User: How does this nanobody sit on its target, a YCII-related domain-containing protein from an Actinomycetes bacterium?

Target: MRDAKTVALVLRGHAWRDELTMREQAEIGGHLGLMVRLSREGVIEAAGPFSLPDERLEGDALGFILFADADLETATQALEDDPARAAGTVAYKVLPWYR

Starting nanobody: QVQLVESGGGLVQAGDSLRLSCAASGRTFGIAAMAWFRQAPGKEREFVAAIRWISGTTYYADSVRGRFTISKDNAKNTVNLRMNSLKSEDTAIYYCAAIGYRSLKYYKDSEKYAYWGQGTQVTVSS

Predicted complex (target, then binder):
Amino acid sequence: MRDAKTVALVLRGHAWRDELTMREQAEIGGHLGLMVRLSREGVIEAAGPFSLPDERLEGDALGFILFADADLETATQALEDDPARAAGTVAYKVLPWYR
Amino acid sequence: QVQLVESGGGLVQAGDSLRLSCAASGRTFGIAAMAWFRQAPGKEREFVAAIRWISGTTYYADSVRGRFTISKDNAKNTVNLRMNSLKSEDTAIYYCAAIGYRSLKYYKDSEKYAYWGQGTQVTVSS
Repeated sequence: MRDAKTVALVLRGHAWRDELTMREQAEIGGHLGLMVRLSREGVIEAAGPFSLPDERLEGDALGFILFADADLETATQALEDDPARAAGTVAYKVLPWYR
Repeated sequence: QVQLVESGGGLVQAGDSLRLSCAASGRTFGIAAMAWFRQAPGKEREFVAAIRWISGTTYYADSVRGRFTISKDNAKNTVNLRMNSLKSEDTAIYYCAAIGYRSLKYYKDSEKYAYWGQGTQVTVSS
């Protein structure tokens, strides 16, 4: 049985504004700040968007996060600090990923 | 690389209120939550309350829920514990502590905290 890594899909939330680009969404700066903080602390291994900052989102998914060693609970707790999640701009789906 | 300094302890009577403060300095960007623990003579260190550093979500031990309030002041990098309706069983050394994201689910477990203050004595007389 292969070990699972924890991943998260970053999804459009209920307050996402389709007429705006990625960089224009509410609290996106705070979201990016959390990604930097978690990366510096070794909580996430990689994170990145599926679209460029000046593009509009097509579909529901904004990006992907690969956690270094966090289990599902720890990853979920860390993402609760995302001000974009609190604002409804983004939502998360935290999943096991078997390599 | 994180320093924590408590203040505000003292001697009070049962029913009184007291406010503890904990100032954090150094590389604080890695802190996920701040907590208060306490230790009475002859007893193990016990969890009192915690607050998430960014979101402000609070957690309390059952023995203090409704009487104690934990809060934070982001401008001063401080965490406060307001203790109301103090009882003699609240007598203890109160310690401020900080925990990172990797151990956050263990926020009630003192052994998972990386940074600790020196402690401040709270004594509640009958």

Advisor: Every structure and outcome here comes from computation, not measurement. Numbering is sequential along each chain, not by an antibody scheme.

The binder mostly meets helices. Its Arg52, Ile54 and Ser55 in CDR2 and Tyr101 in CDR3 converge on target Asp81. CDR1 lies against target Arg37 and Glu41, while CDR3 also reaches target Asp71, Glu73 and Gln77.

User: Take Ile54 to Leu with Leu104 to Phe. Ile54 rests on target Arg37 and Asp81, and CDR3's Leu104 on target Gln77. Does binding improve?

Advisor: No, predicted binding declines, and no reliable pose emerges. Either replacement may fit poorly. The starting design remains the incumbent, the best so far, on which each candidate is built.

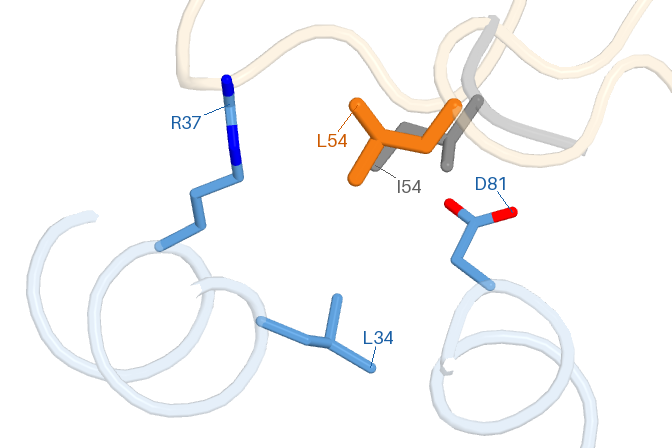
Ile54 to Leu, old side chain gray and new orange, with target Leu34, Arg37 and Asp81 in blue. Throughout, dashed lines are the polar contacts of just the one model drawn; the description keeps to bonds found in a majority of the models.

User: CDR1's Phe29 lies against target Glu41, and its backbone hydrogen-bonds to target Arg37. Is the Phe29 to Gln candidate a poorer binder?

Advisor: No, it is predicted to be about equivalent, so the incumbent stays. The backbone bond survives, while the Glu41 contact and binder Ser55's bond to target Asp81 disappear. The ring seems dispensable.

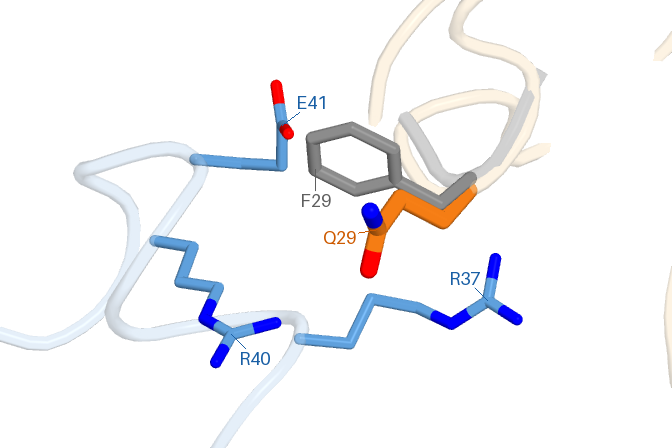
Phe29 to Gln, with target Arg37, Arg40 and Glu41.

User: Binder Arg52 salt-bridges target Glu80 and Asp81. Binder Tyr101 nestles against target Leu38, Ala78 and Asp81, hydrogen-bonding to that aspartate. Does Arg52 to Lys with Tyr101 to Gly bind more tightly?

Advisor: No, modelled binding is weaker, with no dependable pose. Glycine removes the ring and lysine offers fewer hydrogen bonds; either could be responsible.

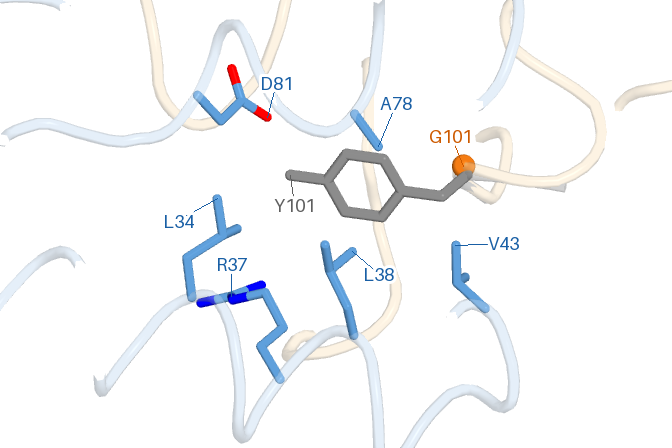
Tyr101 to Gly, overlaid on the incumbent's pose, with target Leu38, Ala78 and Asp81.

User: How does Phe29 to Asp with Ile54 to Lys change affinity? Both original residues contact target Arg37.

Advisor: The prediction is that it falls, and the pose is uncertain. Lysine might be repelled by Arg37, but its effect isn't isolated.

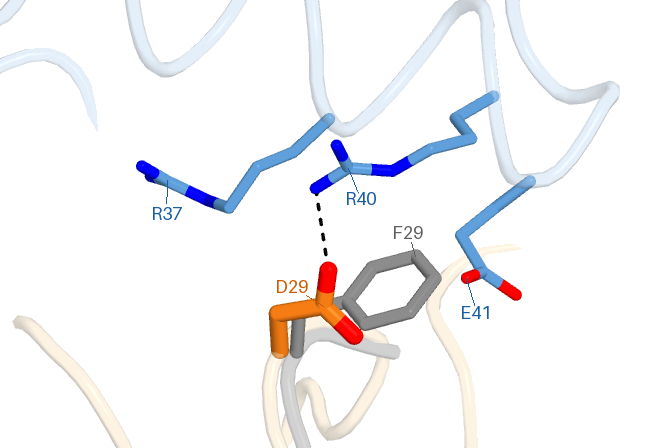
Phe29 to Asp, with target Arg37, Arg40 and Glu41.

User: What follows from Ile54 to Thr with Tyr101 to Val, replacing two neighbours of target Asp81?

Advisor: Decline, as computed. The candidate can't be placed reliably; the smaller side chains may leave that patch poorly covered.

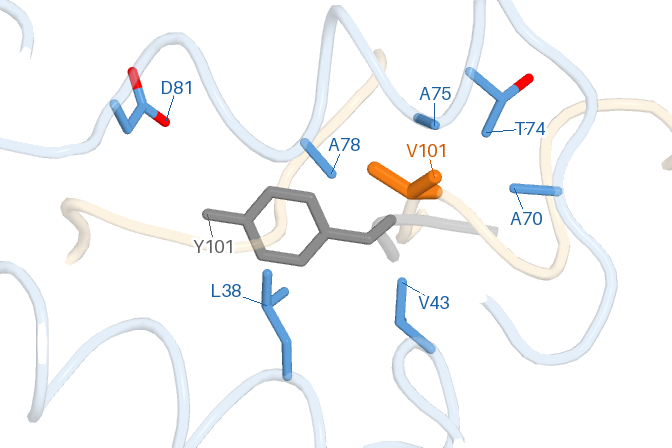
Tyr101 to Val, with target Leu38, Ala78 and Asp81.

User: Phe29 to Asp with Leu104 to Ser alters contacts with target Glu41 and Gln77, respectively. Does binding improve?

Advisor: No, it is predicted to decline, without a trustworthy pose. Serine may be too small to replace leucine's packing, though either mutation could contribute.

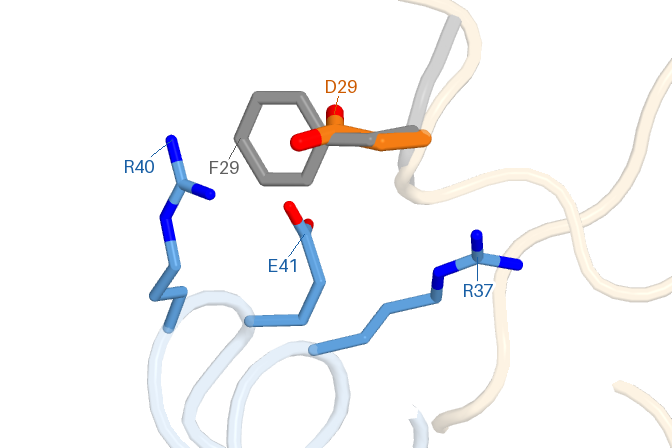
Phe29 to Asp, with target Arg37, Arg40 and Glu41.

User: Tyr101 to Phe removes just the hydroxyl from a residue that hydrogen-bonds to target Asp81. Is this a poorer binder?

Advisor: Yes, it is predicted to be poorer, and its placement is unclear. The ring alone seems insufficient, probably because the hydroxyl's bond to the carboxylate helps anchor CDR3.

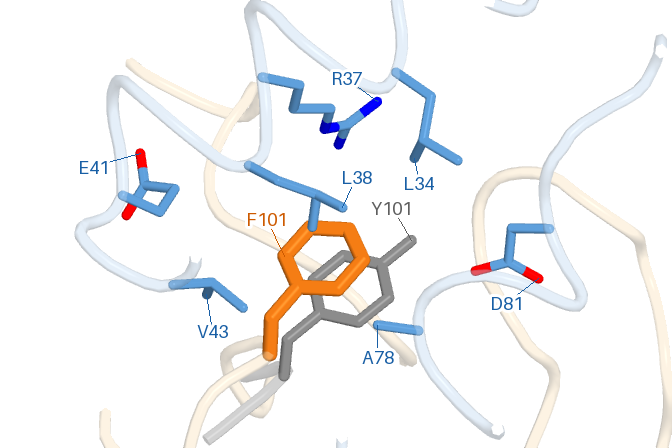
Tyr101 to Phe, with target Leu38, Ala78 and Asp81.

User: CDR1's Ile31 only grazes target Arg37. Does Ile31 to Val tighten binding?

Advisor: No, computed binding is essentially unchanged, and Ile31 stays. Valine brushes Arg37 just as lightly, suggesting that the lost carbon contributes little.

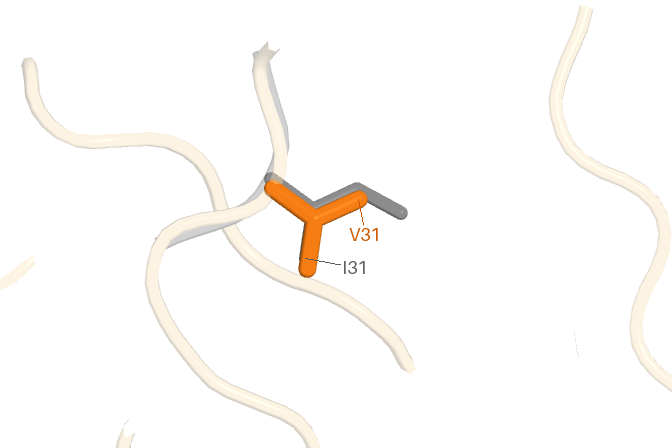
Ile31 to Val, with no target residue near enough to draw.

User: Binder Ser55 hydrogen-bonds to target Asp81. How does Ser55 to Phe change affinity?

Advisor: It is expected to raise it, and this candidate becomes the incumbent. The ring spreads across target Asp81, Asp82, Pro83 and Ala86. Covering that surface, especially the nonpolar proline and alanine, probably outweighs the lost hydrogen bond.

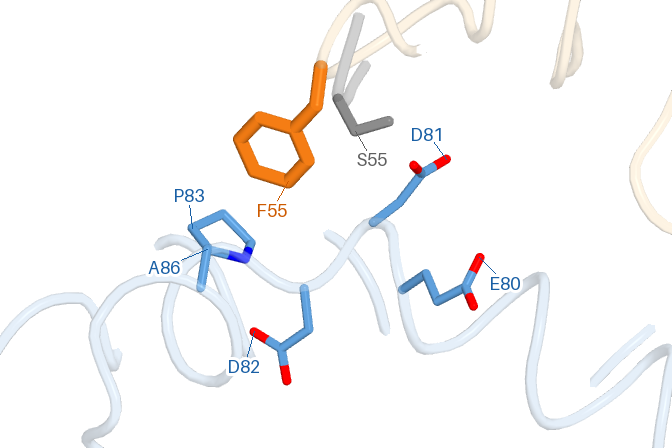
Ser55 to Phe, with target Asp81, Asp82, Pro83 and Ala86.

User: Give a verdict on Phe29 to Asp, Ile99 to Leu and Tyr107 to Arg together. Phe29 currently leans on target Arg40 and Glu41; the other two, in CDR3, make no lasting contact.

Advisor: Improvement, in the prediction, so all three carry forward. Binder Asp29 keeps the backbone bond to target Arg37 and salt-bridges target Arg40, though it sits near the similarly charged Glu41. Binder Arg107 hydrogen-bonds to target Gln77, while Leu99 stays off the interface. The new polar contacts plausibly help, but none is isolated, and Asp29 also appears in two losing candidates.

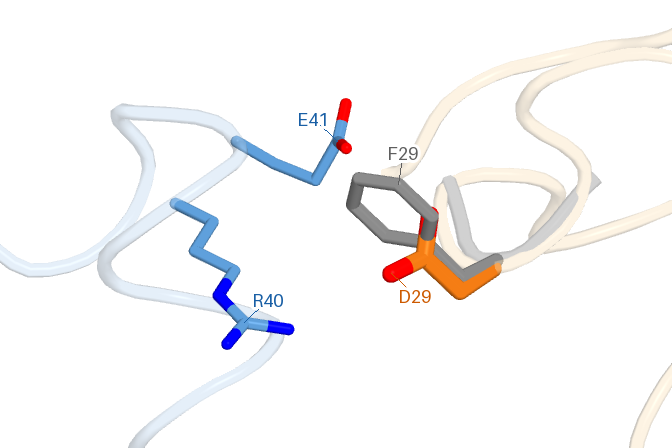
Phe29 to Asp, with target Arg40 and Glu41.

User: Tyr101 to Arg with Leu104 to Phe replaces the residues covering target Leu38, Ala78, Asp81 and Gln77. Does binding improve on the new incumbent?

Advisor: No, predicted binding declines sharply, leaving no credible pose. Arginine could pair with Asp81 but probably suits the nonpolar Leu38 and Ala78 poorly. Phe104 may share the blame.

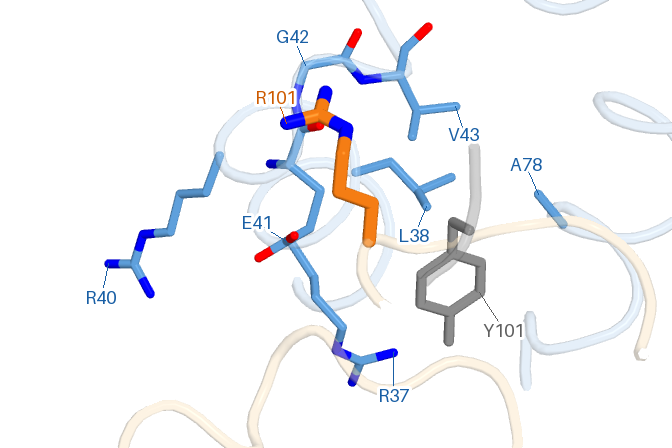
Tyr101 to Arg, overlaid on the incumbent's pose, with target Leu38, Glu41 and Ala78.

User: CDR3's Arg102 hydrogen-bonds to the backbone of target Gly42, in a loop. Does Arg102 to Tyr make a poorer binder?

Advisor: Yes, a far poorer one by prediction, with no settled pose. A rigid, neutral ring may be unable to reach that backbone as flexible arginine does.

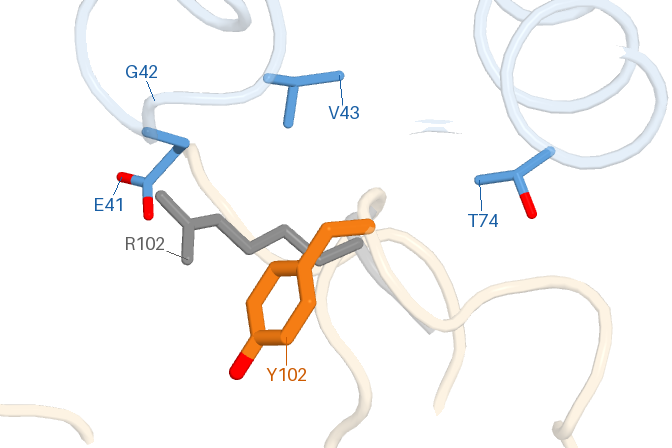
Arg102 to Tyr, with target Glu41, Gly42 and Val43.

User: Does Gly30 to Val with Arg52 to Tyr bind more tightly? CDR1's Gly30 skims target Glu41, while Arg52 engages target Glu80, Asp81 and the backbone of Gln77.

Advisor: No, modelled binding is much weaker, and the pose is unresolved. Losing arginine's salt bridges is a likely cause, although valine could also strain CDR1.

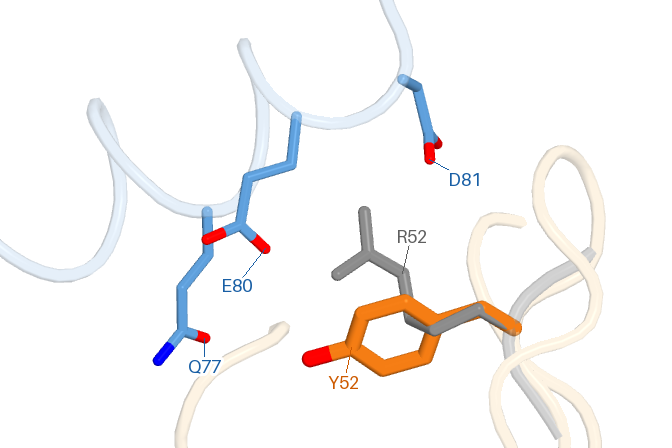
Arg52 to Tyr, overlaid on the incumbent's pose, with target Gln77, Glu80 and Asp81.

User: Binder Phe55 covers the patch around target Pro83, and binder Arg107 bonds to target Gln77. How does Phe55 to Leu with Arg107 to Tyr change affinity?

Advisor: It is expected to lower it. Leu55 touches only target Asp81, and Tyr107 loses the Gln77 bond. Either loss, or both, could explain the decline.

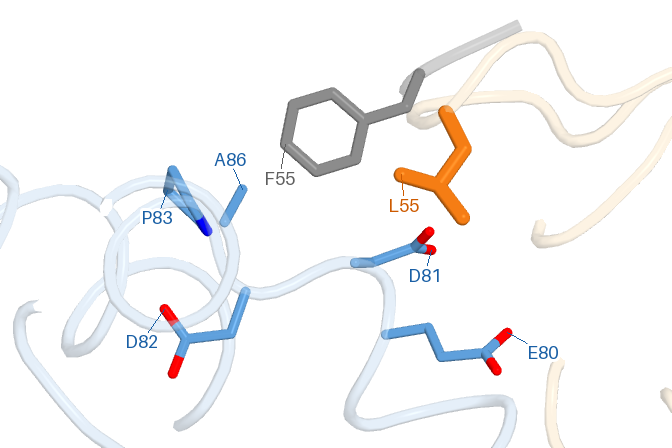
Phe55 to Leu, with target Asp81, Asp82, Pro83 and Ala86.

User: What about Lys108 to Tyr with Lys112 to Gly? Neither CDR3 lysine consistently touches the target.

Advisor: Improvement, as computed, and both join the incumbent. Neither new residue makes a stable contact, but binder Leu104 now also rests on target Ala78. The loop may settle differently; direct contacts don't explain the gain.

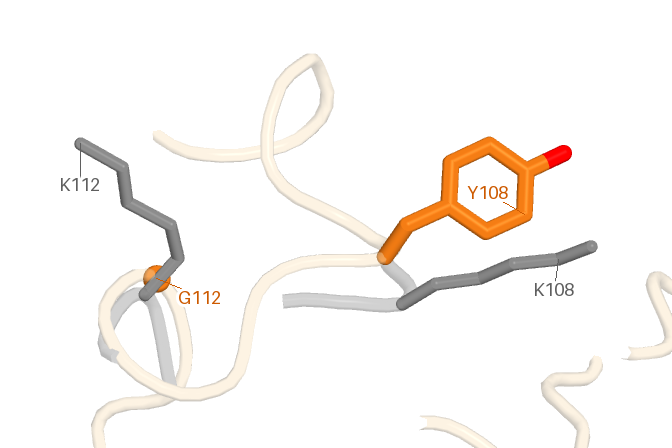
Lys108 to Tyr and Lys112 to Gly, with no target residue near enough to draw.

User: Consider Gly30 to Ser with Met34 to Ile, in CDR1. Gly30 hardly reaches target Glu41, and Met34 has no persistent target contact. Does binding improve?

Advisor: Yes, predicted binding improves, and both are kept. Ser30 sits against target Glu41, while Ile34 stays off the interface. Binder Asp29 is no longer close to that glutamate, so added packing and reduced repulsion may both help, though the mutations can't be credited separately.

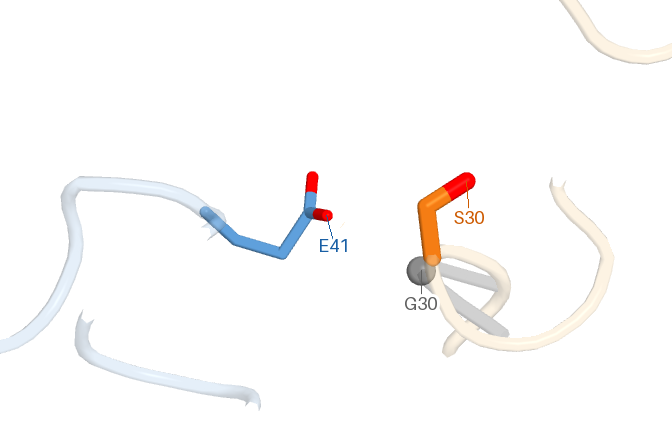
Gly30 to Ser, with target Glu41.

User: CDR3's Lys105 lies along target Asp71 and Glu73, salt-bridging the former. Is Lys105 to Phe a poorer binder?

Advisor: Yes, it is predicted to be far poorer. Phenylalanine keeps only the Glu73 contact, suggesting that this acidic patch needs a positive partner.

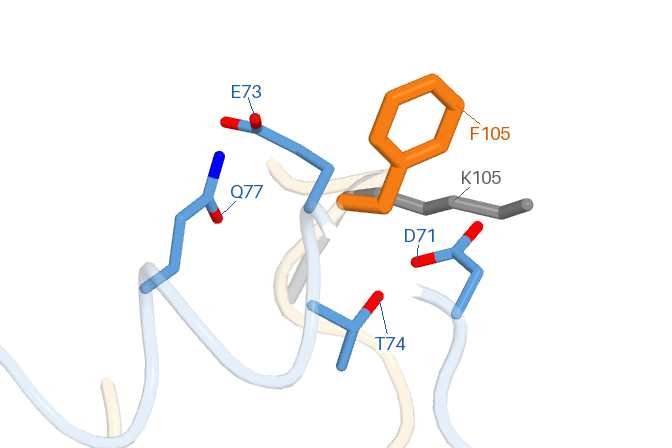
Lys105 to Phe, with target Asp71, Glu73, Thr74 and Gln77.

User: Which design is best overall?

Advisor: The incumbent carrying Phe29 to Asp, Gly30 to Ser, Met34 to Ile, Ser55 to Phe, Ile99 to Leu, Tyr107 to Arg, Lys108 to Tyr and Lys112 to Gly. It is predicted to bind far better than the start, with moderate confidence in its interface.

Its sequence: QVQLVESGGGLVQAGDSLRLSCAASGRTDSIAAIAWFRQAPGKEREFVAAIRWIFGTTYYADSVRGRFTISKDNAKNTVNLRMNSLKSEDTAIYYCAALGYRSLKYRYDSEGYAYWGQGTQVTVSS

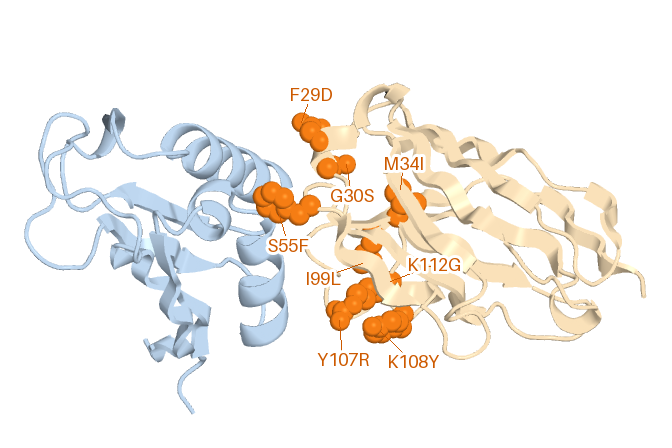
The whole final complex, target pale blue and binder pale orange, with side chains that differ from the start as orange spheres.

User: What does this target want from a binder?

Advisor: The predictions favor positive side chains facing its acidic patches: binder Arg52 at target Glu80 and Asp81, and binder Lys105 at target Asp71. They also favor the binder's Tyr101, with its ring against target Leu38 and Ala78 and its hydroxyl at Asp81, its Arg102 beside target Gly42, and its aromatic Phe55 over target Pro83 and Ala86.

Some preferences rest only on combined mutations. These include Arg52 itself, along with binder Asp29 facing target Arg40, Ser30 against target Glu41, Arg107 bonding to target Gln77, and the aliphatic Ile54 and Leu104 on the binder.

The predictions argue against putting aromatic rings in place of the binder's basic residues at 52, 102 or 105, and against shrinking Tyr101, even by its hydroxyl alone.